A minibinder for ecotin, mutation by mutation

The target is ecotin: MKALLIAAGVAALSSTAMAAKLDEKVPYPKADAGFTRQVIHLPKQDAEDAFKVEIIAGKTLEADCNQQRLGGELEEHTLEGWGYSYYRLDKVSGPMSTMMACPGQKKEQRFIPVVGEGFLLCYNSKLPIVVYAPKDVEVRYRIWSASEKVEKAVSE

The starting minibinder is: QLESLFLEFKRRFRNTSSYQVFKRLYGAVFKGRPEEYAALIDMFDDAESKRYAEEMIEAKLSQ

All structures and outcomes here are computed predictions, and none has been tested in an experiment.

Trial 1 is K23T. The binder's K23, on helix 2, forms a salt bridge with ecotin's E76, hydrogen bonds to T78 and S85, and rests against G83. The model says K23T weakens the interface. It cannot place the mutant reliably, but short, neutral threonine probably cannot replace lysine's reach and charge. K23 stays.

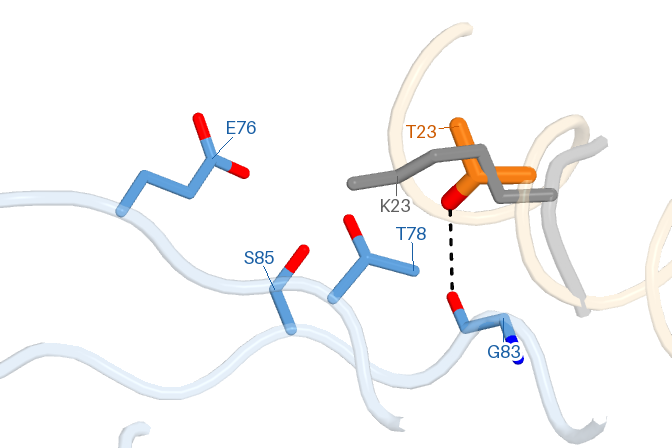
K23T beside ecotin's E76, T78, G83 and S85, with the old side chain gray, the new one orange and target residues blue. Only one of the repeated predictions is pictured each time, with dashes for its possible hydrogen bonds; only those that persist from model to model count as bonds in the text.

Trial 2, R33G, changes a loop arginine that hydrogen bonds to the backbone of ecotin's G81 and lies against W82. This variant is predicted to bind less tightly than the parent sequence. Its pose is uncertain, though glycine has no side chain to make either contact, which likely explains the loss. R33 stays.

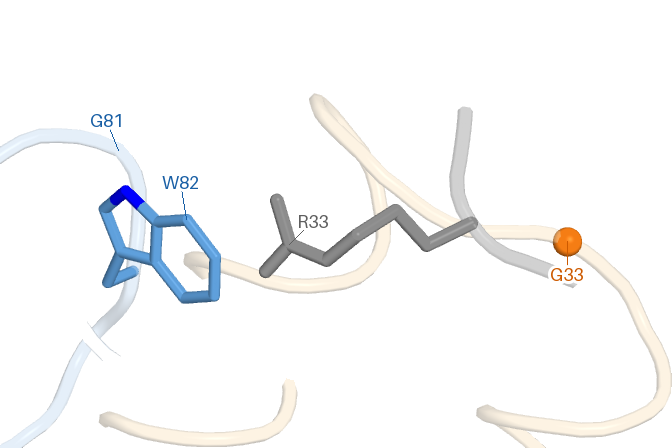
R33G with ecotin's G81 and W82.

Trial 3 is G27Y, at a helix 2 glycine that only grazes ecotin's G81 and W82. The mutant is expected to bind more avidly, and becomes the parent sequence. Y27 lies across ecotin's G81, W82 and G83, and binder R24 gains G83, although binder K31 and R33 stop packing against G81 and W82, respectively. Glycines leave the target's backbone exposed, which probably suits a flat ring.

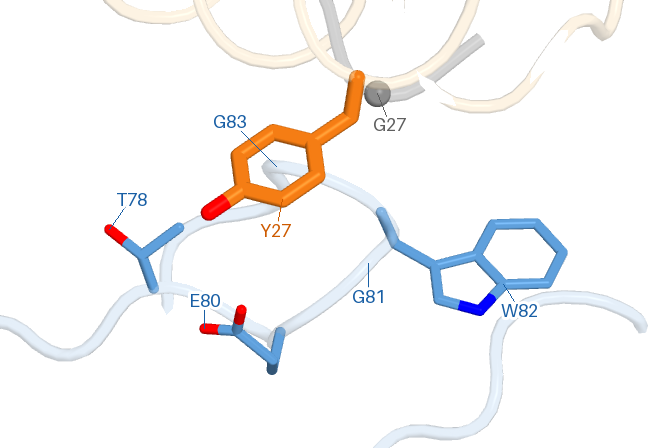
G27Y with ecotin's T78, E80, G81, W82 and G83.

Trial 4, Y27T/M43E, replaces that tyrosine and a helix 3 methionine that leans on ecotin's K126 and L127. The pair renders the binder far less potent in predicted binding and is dropped. No dependable pose emerges. Losing the ring or putting a charge beside a leucine could each hurt, and their effects cannot be separated.

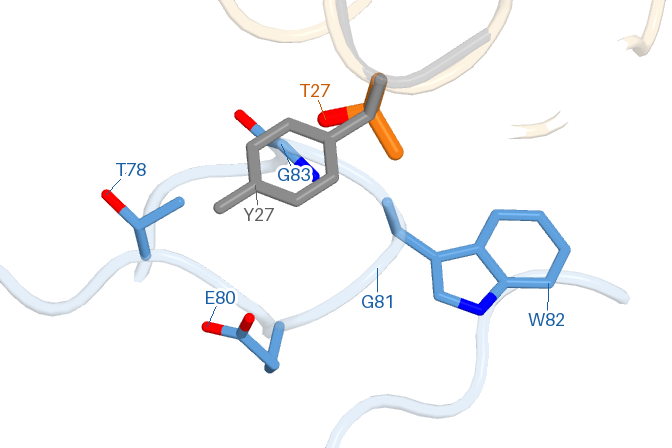
Y27T, laid onto the earlier design's pose, with ecotin's T78 and E80 through G83.

Trial 5 is E36W/D45F. The binder's E36, on helix 3, brushes ecotin's W82, while its loop residue D45 forms a salt bridge with ecotin's K126 near the like-charged E48. The model says the pair greatly weakens the interface, so neither is kept. The binding geometry is unclear, and the missing salt bridge, the added bulk or both may be responsible.

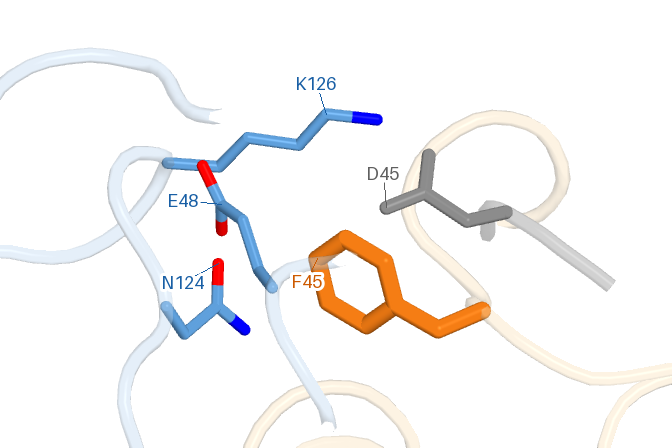
D45F with ecotin's E48, N124 and K126.

Trial 6, V21I, enlarges a helix 2 valine that hardly reaches ecotin's N124 and L127. The variant is predicted to bind more tightly than the parent sequence and replaces it. I21 settles against L127 and binder S17 gains a hydrogen bond to N124, while binder R24 and M43 lose L127. The extra carbon plausibly improves the hydrophobic fit.

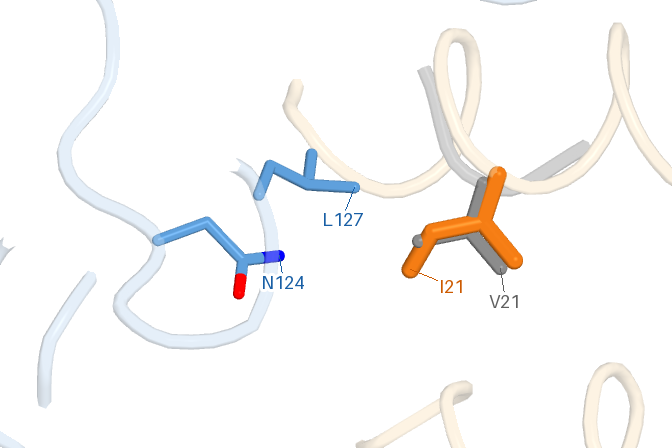
V21I with ecotin's N124 and L127.

Trial 7 is S17H, at the helix 2 serine that now touches and hydrogen bonds to ecotin's N124. The mutant is expected to bind far less avidly. H17 still touches N124 but bonds to it through the backbone, and binder I21 loses ecotin's L127. The ring may be too large for this close approach. S17 stays.

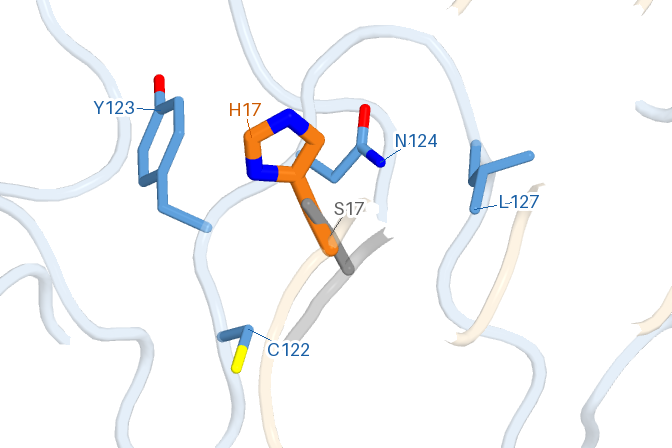
S17H with ecotin's C122, Y123, N124 and L127.

Trial 8, R24M, changes a helix 2 arginine that sits against ecotin's G83 and Y84 and hydrogen bonds to the latter. Predicted binding is neither more nor less potent, and the parent sequence stands. M24 touches G83, Y84 and L127. Binder M43 regains L127, Q20 and I21 lose it, and S17 loses its bond to ecotin's N124. New hydrophobic contact may roughly offset the losses.

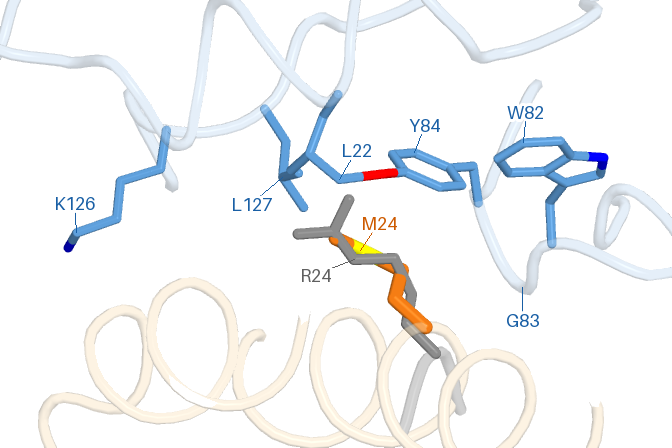
R24M with ecotin's W82, G83, Y84, K126 and L127.

Trial 9 is Y27R. In the parent sequence, Y27 covers ecotin's E80 through G83 and hydrogen bonds to E80. The model says Y27R greatly weakens the interface, and offers no trustworthy pose. Even with an acidic neighbor available, a flexible cation seems a poor substitute for the ring. Y27 stays.

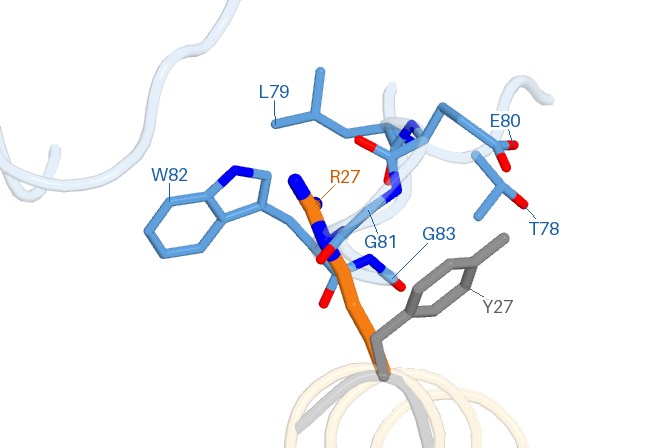
Y27R, laid onto the earlier design's pose, with ecotin's T78 through G83.

Trial 10, K31L, swaps a helix 2 lysine that just skims ecotin's G81. The variant is predicted to bind about as tightly as the parent sequence and is not kept. L31 does rest on G81, but this peripheral contact apparently adds little.

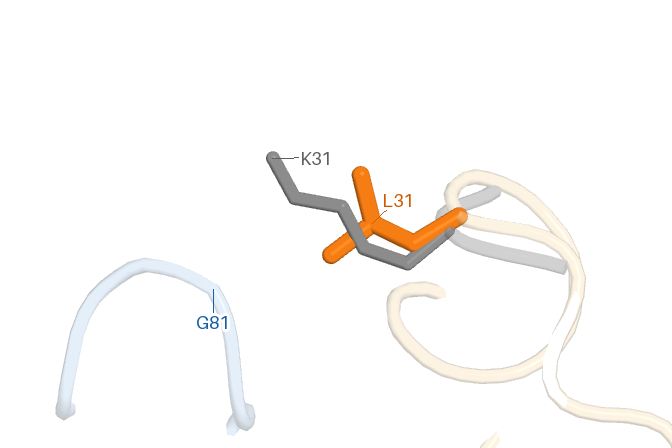
K31L with ecotin's G81.

Trial 11 is R24K, again at the arginine against ecotin's G83 and Y84. The mutant is expected to bind far less avidly and is set aside. There is no reliable structure to explain why, but positive charge alone seems insufficient here.

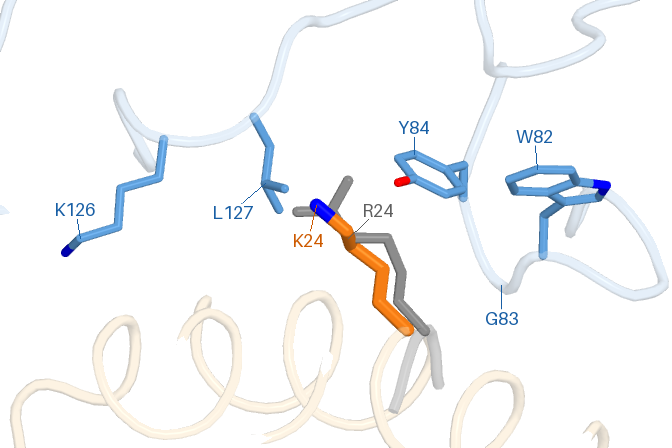
R24K with ecotin's W82, G83, Y84, K126 and L127.

Trial 12, R24I, replaces the same arginine, with its hydrogen bond to ecotin's Y84. It renders the binder far more potent in predicted binding and is carried forward. I24 nestles against ecotin's G83, Y84 and L127. Binder Q20 takes over from S17 in bonding to N124, R33 regains W82, and Q20 and I21 lose L127. Methionine reaches the same target residues without a gain, so isoleucine's compact, branched shape probably matters.

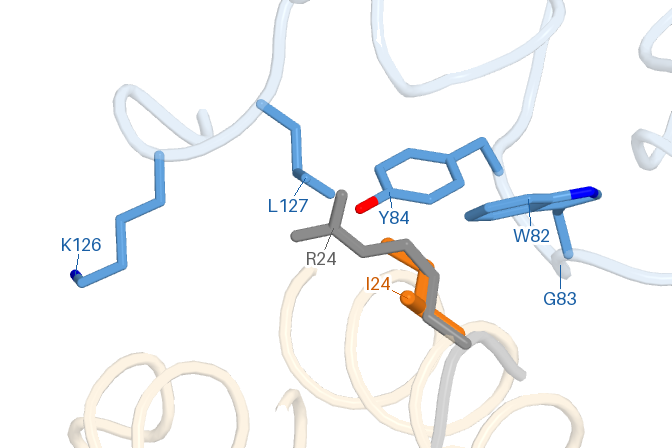
R24I with ecotin's W82, G83, Y84, K126 and L127.

Trial 13 is I24Y, at the isoleucine now touching ecotin's G83, Y84 and L127. The model says it greatly weakens the interface, so I24 stays. Y24 keeps those neighbors and adds a hydrogen bond to the backbone of ecotin's S85. Binder Q20 loses its bond to N124, while other contacts appear, including binder S17 with ecotin's D49. The contacts do not explain so large a drop, though the ring may crowd the site.

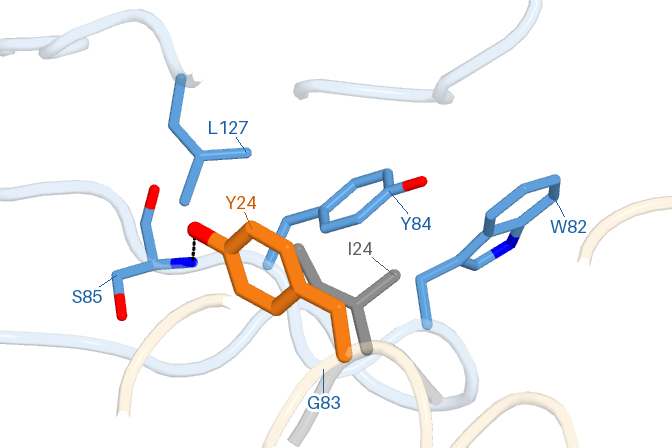
I24Y with ecotin's W82, G83, Y84, S85 and L127.

Trial 14 is F30L/K31E, on helix 2. F30 has no consistent target contact, and K31 only grazes ecotin's G81. The variant is predicted to bind more tightly and becomes the parent sequence. L30 likewise makes no steady contact, E31 rests on G81, and binder K23 now also packs against ecotin's T78. These small shifts leave the cause unclear, and neither mutation can be credited alone.

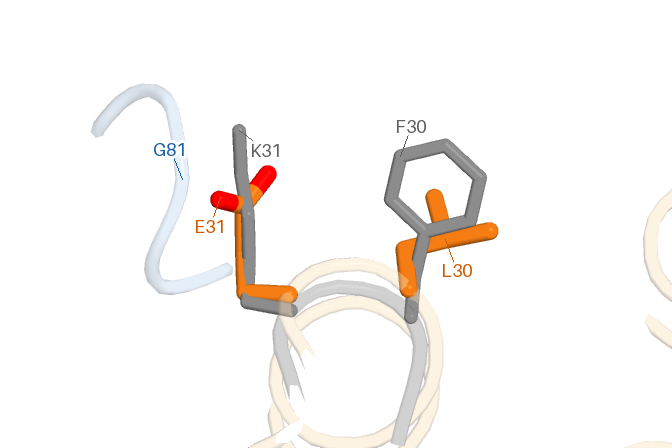
F30L/K31E with ecotin's G81.

Trial 15, Q20F, changes the helix 2 glutamine that hydrogen bonds to ecotin's N124. The mutant is expected to bind far less avidly. F20 lies against ecotin's S85 and C122 instead. Binder K10 and Y19 engage ecotin's E76 and I21 replaces M43 on L127, while K23 stops packing against T78. Losing the polar bond and accommodating a ring probably outweigh the new contacts. Q20 stays.

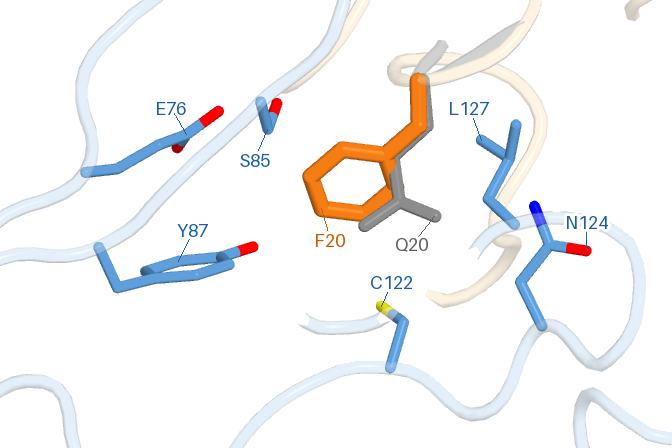
Q20F with ecotin's E76, S85, Y87, C122, N124 and L127.

Trial 16 is E31D/Y52R. Binder E31 touches ecotin's G81, while Y52, on helix 4, has no lasting target contact. The pair leaves predicted potency about unchanged and is not kept. Neither new residue steadily touches ecotin, again suggesting that contact from position 31 matters little.

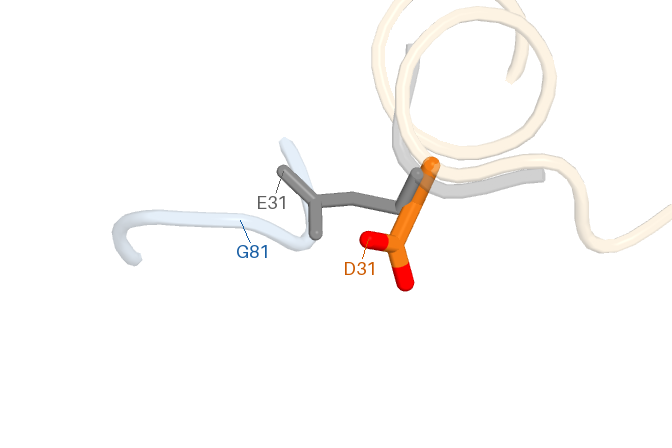
E31D with ecotin's G81.

Trial 17, K23R/E36L, changes the lysine held by ecotin's E76, T78, G83 and S85, and the glutamate that brushes W82. The model says the pair greatly weakens the interface, and it is dropped. R23 keeps E76 and S85 but trades T78 for a bond to the G83 backbone, while L36 hardly meets W82. Packing around ecotin's C122 and L127 also shifts. Arginine may fit this polar cluster poorly, but E36L could contribute.

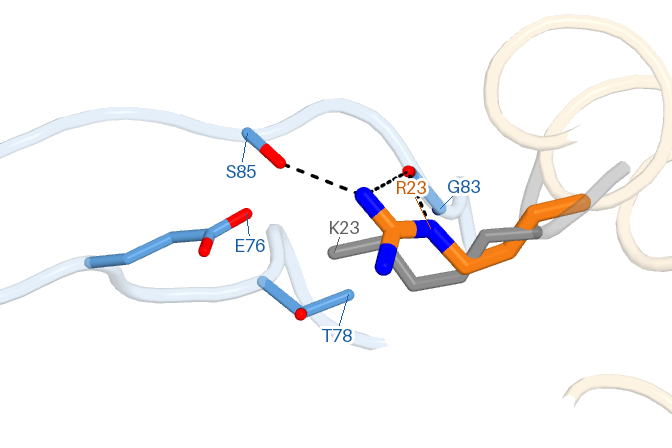
K23R with ecotin's E76, T78, G83 and S85.

Trial 18 is D45E, at the loop aspartate paired with ecotin's K126. The variant is predicted to bind about as tightly as the parent sequence, which stands. E45 keeps the salt bridge and also leans on K126, while binder K23 loses its packing against ecotin's T78. Either acid appears to serve.

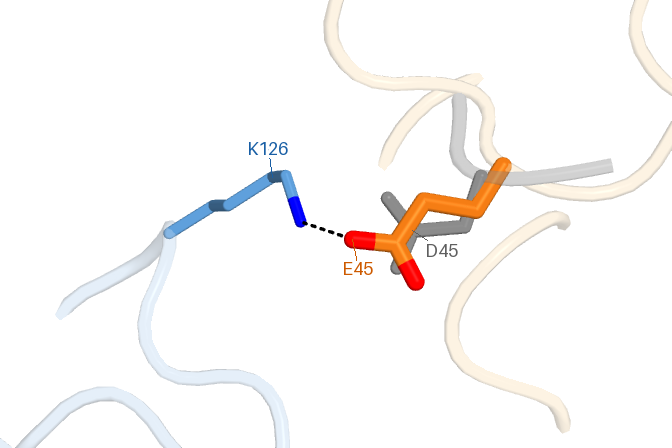
D45E with ecotin's K126.

The best design overall carries V21I/R24I/G27Y/F30L/K31E, has a confidently modelled interface, and is predicted to bind far better than the start: QLESLFLEFKRRFRNTSSYQIFKILYYAVLEGRPEEYAALIDMFDDAESKRYAEEMIEAKLSQ

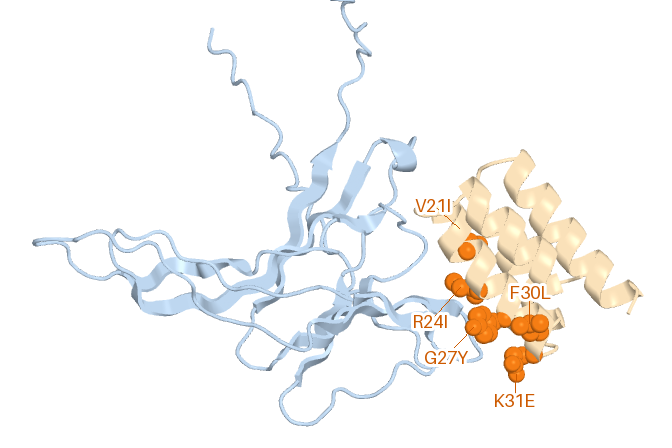
The final complex, with ecotin pale blue, the binder pale orange and side chains that differ from the start as orange spheres.

Against ecotin, the predictions favor an interface carried by the binder's helix 2. They favor tyrosine at 27 to cover the target's G81 through G83, and compact, hydrophobic isoleucine at 24 against G83, Y84 and L127. Isoleucine is also preferred to valine at 21, although its L127 contact does not persist. For polar contacts, they favor lysine at 23 for ecotin's E76, T78 and S85, with a small serine at 17 and glutamine at 20 beside N124. Beyond that helix, the favored design has arginine at 33 for ecotin's G81 and W82, methionine at 43 against K126 and L127, and an acid at 45 to pair with K126.

Binder position 31 appears tolerant. The predictions argue against histidine at 17, phenylalanine at 20, threonine at 23, lysine or tyrosine at 24, arginine at 27 and glycine at 33.